# Designing a nanobody against FecR

The target is the Fec operon regulator FecR, from Enterobacteriaceae.

Target sequence: MTRVQAGTKGILSFSDKPLGEVIATLSRYRNGVLRCDPAVAGLRLSGTFPLKNTDAILNVIAQTLPVKIQSITRYWINISPL

Starting nanobody, numbered sequentially along the chain: QVQLQESGGGLVQAGGSLRLSCAASGSISSDDPMGWYRQAPGKEREFVAAISGVGTTAYADSVKGRFTISRDNAKNTVYLQMNSLKPEDTAVYYCAVRDIYRLDILYWGQGTQVTVSS

A model of the two together, with the target as the first chain:
Amino acid sequence: MTRVQAGTKGILSFSDKPLGEVIATLSRYRNGVLRCDPAVAGLRLSGTFPLKNTDAILNVIAQTLPVKIQSITRYWINISPL
Amino acid sequence: QVQLQESGGGLVQAGGSLRLSCAASGSISSDDPMGWYRQAPGKEREFVAAISGVGTTAYADSVKGRFTISRDNAKNTVYLQMNSLKPEDTAVYYCAVRDIYRLDILYWGQGTQVTVSS
């Protein structure tokens, strides 16, 4: 279960979570739309991240998983197969 | 300039375990993600697992809960612990290092055969 440590340390931690759920959770801490292509939504992710820089989280996802980050606009970002 | 040497493959009964190792040498940084892909006969190479320089781990859904990736940065070595092996896990397993500056570039090892008999 993804659990947000709201109000204490600003830390977001995932334990074996589908990428689709990770992306949905991240979108709550960003302005705009963050969409996960269904083709990659089942990939599993574990990690601990500071909430203050969700762009860094997206960069780690792109470094680690076979996905790409596409900025359709500054406020619409797609996560899709590489 | 990046050389990857896999070891630990072999023949194992269904339900068994294997541990793969991959030692990296050459122009590699502890920041570069490392991982494993596999290719079964007649199939395309598929993602299995990866670990980032900061310890973020990722897995294909098909191996969740059974495989564990880890790394030892002092040795530039990545490991894949494979438990509860199934015949469908039979494949050549390739170690890979991702170039953090060119995310479409992977450096590949020669591969190690894993065969799971029923």

Every structure and every shift in binding described here is a prediction, not a measurement.

## CDR2 and the target's strand

What is the expected outcome of changing the binder's Thr57 to Lys and Leu103 to Asn? Probably improved binding, and both changes are kept. In CDR2, Lys57 retains the backbone hydrogen bond that threonine made with the target's Ser46. In CDR3, Leu103 lay against the target's Ala62 and Gln63, whereas Asn103 finds no lasting partner. The binder's Phe47 also loses touch with the target's Leu65. These contacts do not explain the gain, and neither change can be credited alone.

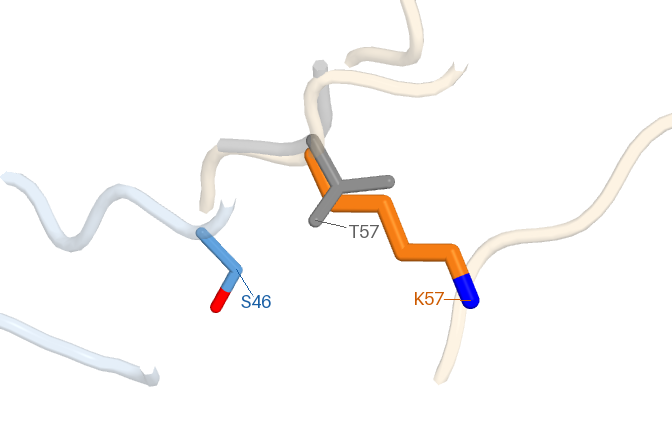
Thr57 to Lys beside the target's Ser46, with the old side chain gray, the new one orange and target residues blue. Here and below, any dashes link polar atoms that lie close in one sampled model; only those that persist from model to model count as bonds in the text.

Does changing the binder's Thr56 to Ile damage the interface? No, it is predicted to benefit binding, and Ile56 joins the best design so far. Threonine at this CDR2 position rested on the target's Leu45 and Phe49. Isoleucine keeps both and adds the target's Gly47. It branches like threonine but is larger and has no hydroxyl, which probably suits this nonpolar patch.

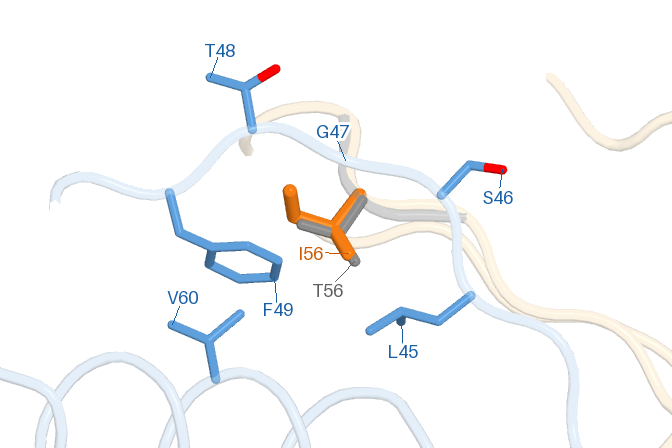
Thr56 to Ile among the target's Leu45, Gly47, Phe49 and Val60.

Is the interaction likely to be reinforced by changing the binder's Ile51 to Val and Arg98 to Ile? No, it is predicted to be severely undermined, so both are dropped. Ile51 in CDR2 only grazed the target's Thr64, while Arg98 in CDR3 leaned on the target's Gln63 and hydrogen-bonded to its backbone. The variant has no reliable modelled pose. An isoleucine side chain cannot donate that bond, a plausible cause, although the valine may contribute.

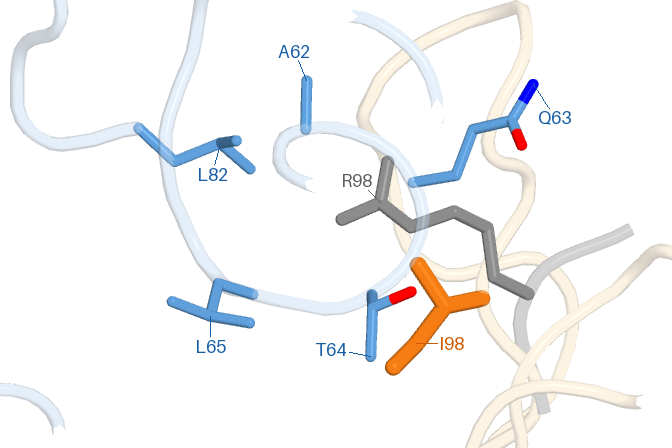
Arg98 to Ile, laid onto the earlier design's pose, near the target's Ala62, Gln63 and Thr64.

What would you expect from changing the binder's Ser52 to Val? Expect much weaker binding; the serine stays. This CDR2 residue sits against Thr64 on the target's helix, and with valine the complex cannot be modelled with confidence. A branched, nonpolar side chain may crowd a spot that suits a small polar one.

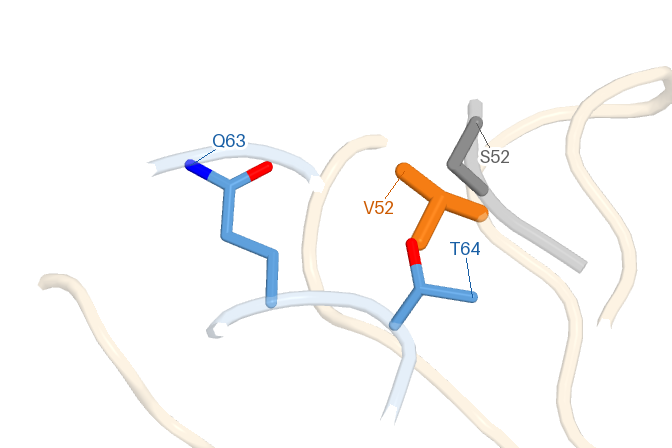
Ser52 to Val beside the target's Gln63 and Thr64.

How does changing the binder's Tyr59 to Pro look for binding? Very poor: predicted binding deteriorates sharply, and the round is discarded. Tyr59 in CDR2 forms a backbone-to-backbone hydrogen bond with Arg44 on the target's strand. Proline has no amide hydrogen and restricts the backbone, so it probably disrupts this pairing. No dependable pose emerges.

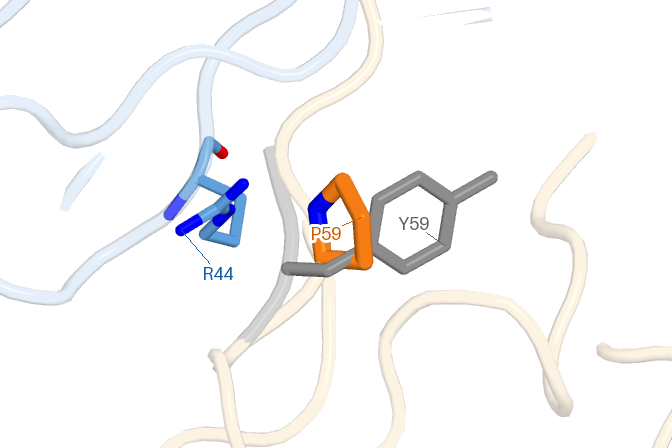
Tyr59 to Pro, laid onto the earlier design's pose, beside the target's Arg44.

## CDR1 and the region around the target's Arg44

What is the expected outcome of changing the binder's Pro33 to Ser? Probably diminished binding, so proline remains. Pro33 in CDR1 nestles against the target's Gln63 and Thr64. Serine replaces that packing with a hydrogen bond to the backbone of Gln63. The bond apparently does not repay the loss of nonpolar surface against the helix.

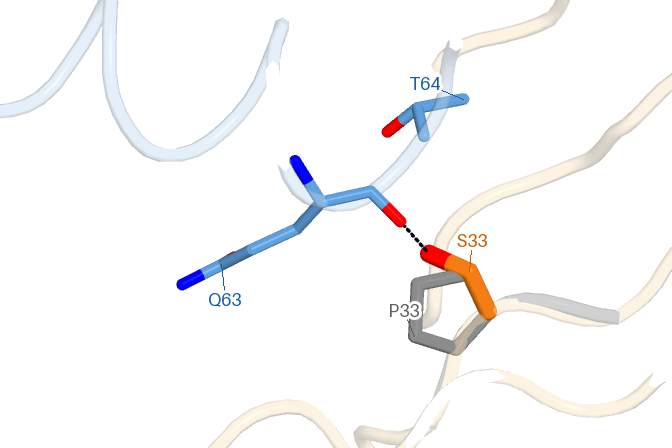
Pro33 to Ser next to the target's Gln63 and Thr64.

Does changing the binder's Tyr59 to Gln harm the interface? No, binding is predicted to benefit, and Gln59 is carried forward. Glutamine preserves the backbone bond to the target's Arg44, and it also lies against that arginine and hydrogen-bonds to the target's Asp16. A flexible side chain ending in an amide seems well suited to these charged neighbours. Unlike proline, it adds contacts while leaving the backbone free to pair.

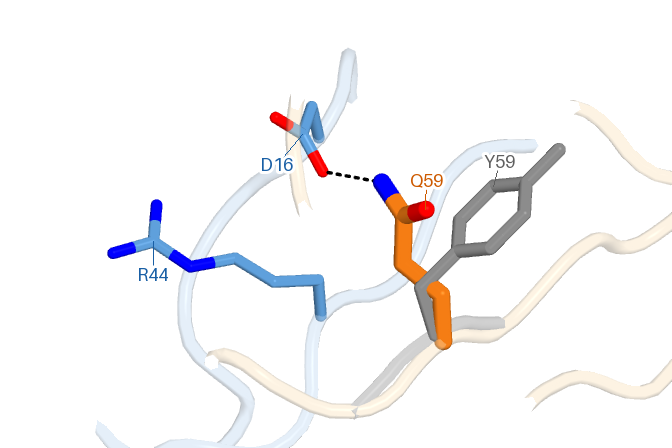
Tyr59 to Gln with the target's Asp16 and Arg44.

## The patch around the target's Phe49, and the CDR3 contact

Is the interaction likely to be strengthened by changing the binder's Ile56 to Asn? No, it is predicted to be badly weakened, and isoleucine is retained. In the best design so far, Ile56 touches the target's Leu45, Gly47, Phe49 and Val60. Asparagine keeps Gly47 and Phe49 and bonds to the backbone of the target's Thr48, but lets go of Leu45 and Val60. The binder's Phe47 also regains the target's Leu65. Neither addition appears to offset placing a polar amide in a hydrophobic patch.

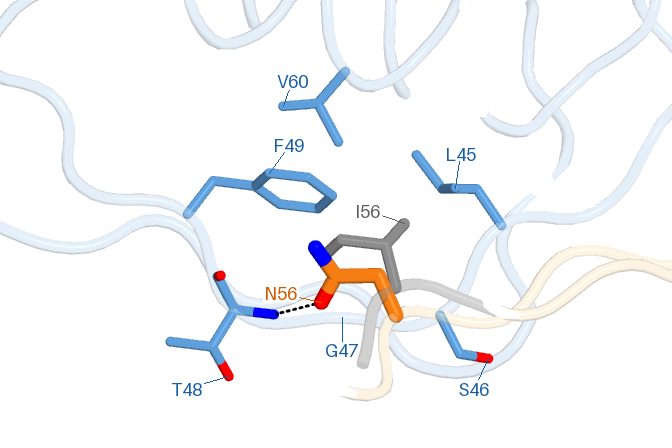
Ile56 to Asn among the target's Leu45, Gly47, Thr48, Phe49 and Val60.

What would you expect from changing the binder's Ile56 to Phe? Expect weaker binding, so this too is set aside. The ring keeps the target's Leu45, Phe49 and Val60, loses Gly47, and reaches the target's Ser46, Ile61, Thr64 and Leu65. Touching more residues need not mean fitting better: the rigid ring may be too bulky for the space between strand and helix.

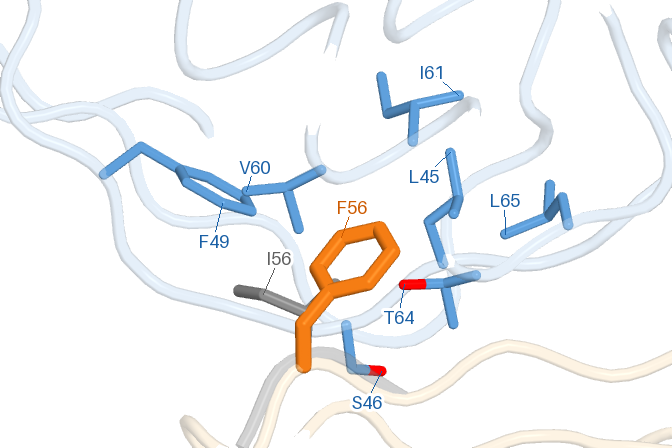
Ile56 to Phe among the target's Leu45, Ser46, Phe49, Val60, Ile61, Thr64 and Leu65.

How does changing the binder's Arg98 to Asn look for binding? Poor; predicted binding declines, and arginine stays. Arg98 now hydrogen-bonds to the backbone of the target's Ala62 while lying along Gln63. Asparagine bonds to the backbone of Gln63 instead, but the packing is gone. Arginine's length probably lets it provide both at once.

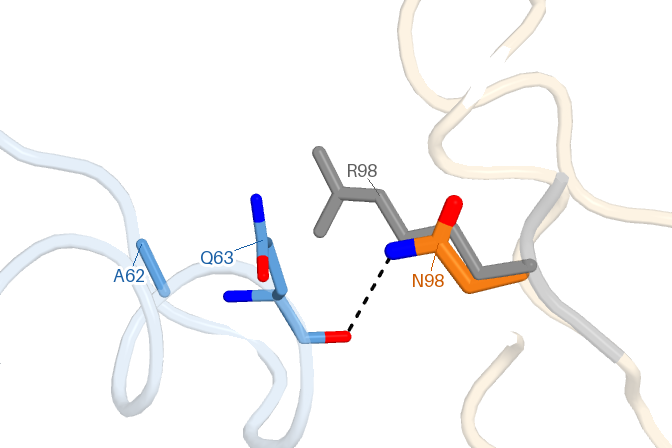
Arg98 to Asn near the target's Ala62 and Gln63.

What is the expected outcome of changing the binder's Ile56 to Ala and Lys57 to Ser? Probably diminished binding, and neither is adopted. Ser57 maintains the backbone bond to the target's Ser46. Ala56, however, reaches only the target's Phe49, giving up Leu45, Gly47 and Val60. An underfilled patch is the likelier explanation, though this round cannot separate the two changes.

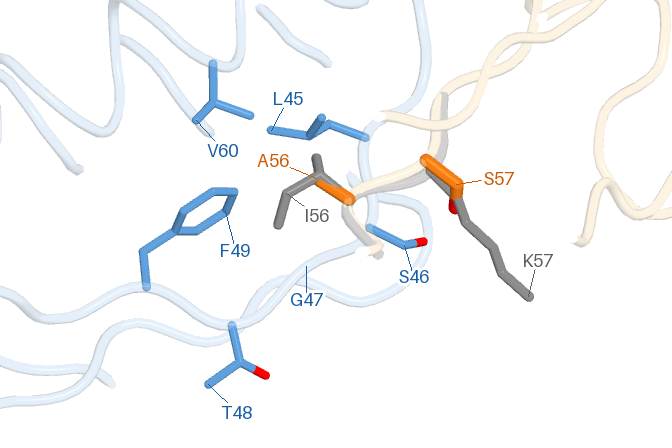
Ile56 to Ala and Lys57 to Ser, with the target's Leu45, Ser46, Gly47, Phe49 and Val60.

Does changing the binder's Arg98 to Gly damage the interface? Yes, predicted binding suffers greatly, and the change is rejected. Glycine has no side chain to bond with the target's Ala62 or rest on Gln63, and it may loosen CDR3. No trustworthy pose is found. The milder loss with asparagine suggests that retaining a hydrogen bond to the helix backbone is worth something.

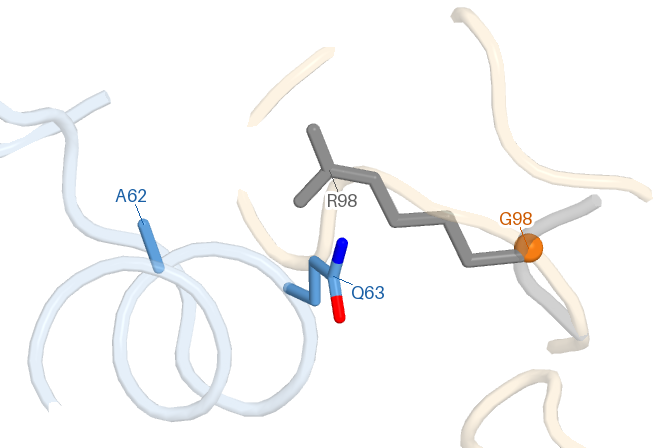
Arg98 to Gly, laid onto the earlier design's pose, near the target's Ala62 and Gln63.

## Around the target's Gln63, Thr64 and Leu65

Is the interaction likely to be reinforced by changing the binder's Ala50 to Leu and Ile100 to Leu? No, it is predicted to be heavily undermined, and both are dropped. Ala50 in CDR2 sits against the target's Thr64, and Ile100 in CDR3 against the target's Gln63. The variant cannot be placed with confidence. Leucine may not fit where alanine's methyl group did, although the altered branching at position 100 could also matter.

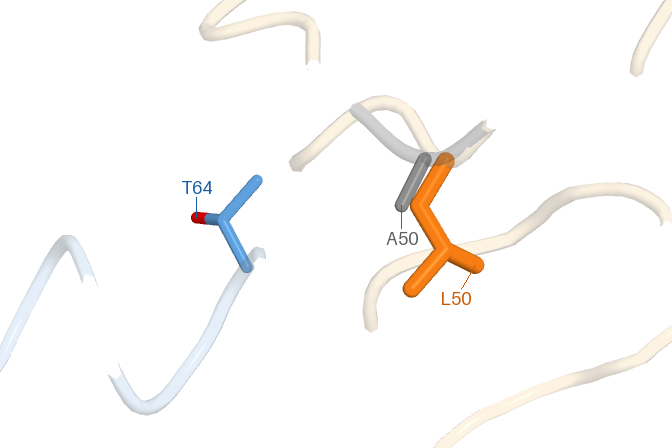
Ala50 to Leu beside the target's Thr64.

What would you expect from changing the binder's Pro33 to Asp and Ala50 to Ile? Expect far weaker binding; the best design so far stands. Both original residues touch the target's Thr64, and Pro33 also covers Gln63. The variant puts a charge and extra bulk against that stretch of helix, and it has no convincing pose. Either change could be responsible.

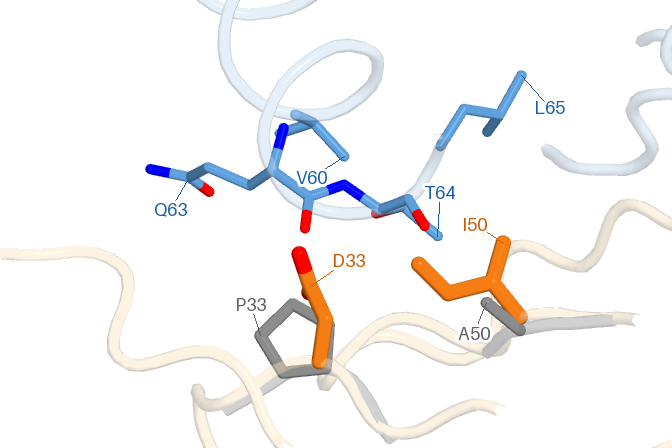
Pro33 to Asp and Ala50 to Ile, laid onto the earlier design's pose, near the target's Val60, Gln63, Thr64 and Leu65.

How does changing the binder's Lys57 to Asn and Ala58 to Asn look for binding? Very poor, with a steep predicted decline, so neither is kept. Lys57 pairs with the backbone of the target's Ser46, and Ala58 meets the target's Leu65. The variant's pose is too uncertain to interpret. Since threonine, lysine and serine all support the backbone bond, suspicion falls more on the larger, polar Asn58 facing a leucine, but that change is not tested alone.

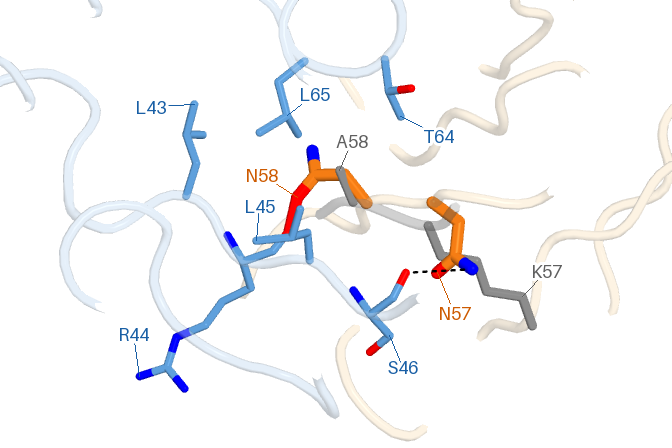
Lys57 to Asn and Ala58 to Asn near the target's Arg44, Leu45, Ser46 and Leu65.

What is the expected outcome of changing the binder's Ile51 to Leu? Probably about the same binding, so isoleucine is left in place. Either side chain only brushes the target's Thr64. The binder's Val54 gains a contact with the target's Val60, without evident benefit. A hydrophobic residue of the same size seems acceptable at this marginal contact.

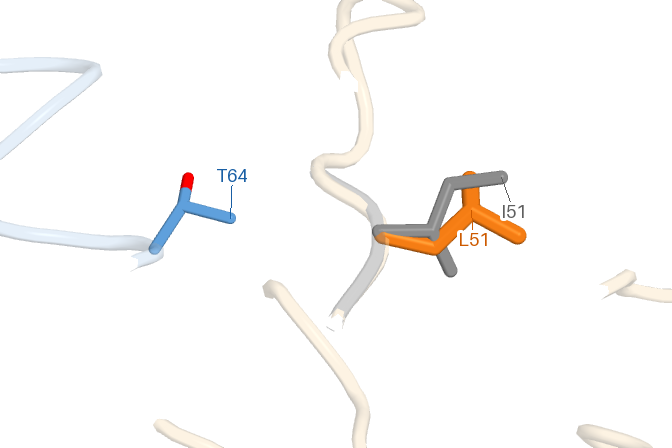
Ile51 to Leu near the target's Thr64.

Does changing the binder's Pro33 to Ile and Ala58 to Gly hurt the interface? No, predicted binding roughly holds, though with no gain the pair is not adopted. Ile33 keeps the target's Gln63 but loses Thr64. Gly58 gives up alanine's packing on the target's Leu65 and only skims Arg44, Thr64 and Leu65. Elsewhere, the binder's Phe47 picks up the target's Leu65 and the binder's Asp61 meets the target's Gly42, while the binder's Ile56 loses the target's Leu45. These gains and losses may cancel.

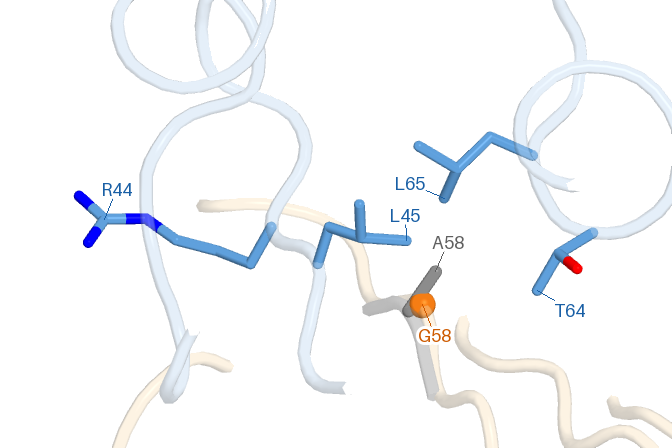
Ala58 to Gly near the target's Arg44, Leu45, Thr64 and Leu65.

Is the interaction likely to be strengthened by changing the binder's Ala50 to Gln? No, it is predicted to be drastically weakened, and alanine stays. Alanine fitted against the target's Thr64, whereas glutamine yields no credible pose. This time position 50 changes alone. Together with the paired changes involving leucine and isoleucine, the result suggests too little room for a larger side chain, polar or not.

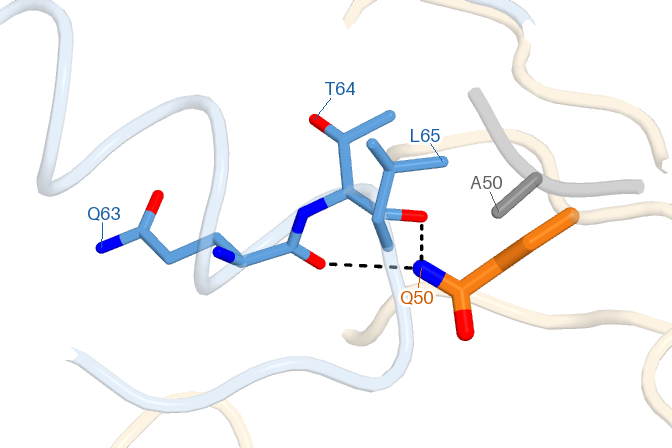
Ala50 to Gln near the target's Gln63, Thr64 and Leu65.

What would you expect from changing the binder's Ile51 to Phe? Expect weaker binding, so the change is not kept. Phenylalanine loses even isoleucine's faint contact with the target's Thr64. The binder's Ala50 also parts from Thr64, and the binder's Ile56 from the target's Gly47. As leucine is tolerated here, the larger ring probably shifts CDR2 and disturbs its neighbours.

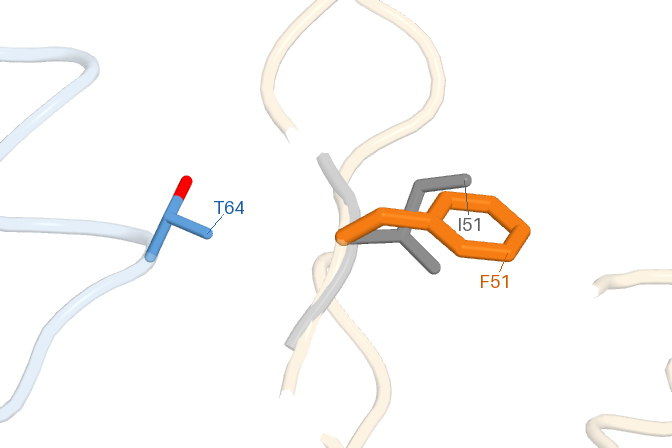
Ile51 to Phe near the target's Thr64.

## What FecR wants from a binder

The best design overall carries Thr56 to Ile, Thr57 to Lys, Tyr59 to Gln and Leu103 to Asn. It is predicted to bind far better than the starting nanobody, with moderate confidence in the modelled interface.

Final sequence: QVQLQESGGGLVQAGGSLRLSCAASGSISSDDPMGWYRQAPGKEREFVAAISGVGIKAQADSVKGRFTISRDNAKNTVYLQMNSLKPEDTAVYYCAVRDIYRNDILYWGQGTQVTVSS

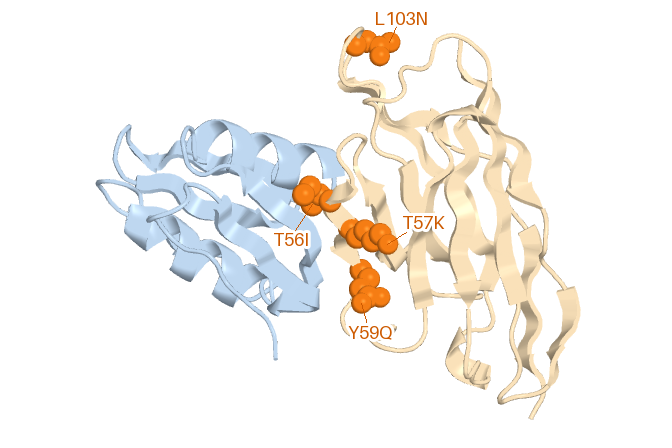
The whole final complex, with the target pale blue, the binder pale orange and the side chains that differ from the start shown as orange spheres.

Along the target's strand, the predictions favor a CDR2 whose backbone pairs with Ser46 and Arg44 through binder positions 57 and 59. Glutamine at 59 adds a bond to the target's Asp16, while proline there is best avoided. Binder position 56 does best with a medium-sized aliphatic side chain, isoleucine, against the target's Leu45, Gly47, Phe49 and Val60; polar and aromatic alternatives fare worse, as probably does a very small one.

Against the target's helix, the predictions favor small residues at binder positions 50 and 52, nonpolar packing at 33, and isoleucine or leucine at 51. At 98 they favor a long hydrogen-bond donor, arginine, which reaches the backbone of the target's Ala62 and lies on Gln63, as does the binder's Ile100. The binder's Ala58 meets the target's Leu65. In the framework, left unchanged throughout, the binder's Phe47 covers the target's Leu43 and Pro66, and the binder's Asp61 forms a salt bridge with the target's Arg44, which also lies close to the like-charged Lys64 of the binder.

Above all, the predictions argue against adding bulk near the target's Thr64, breaking the backbone pairing, or trading snug packing for a lone hydrogen bond.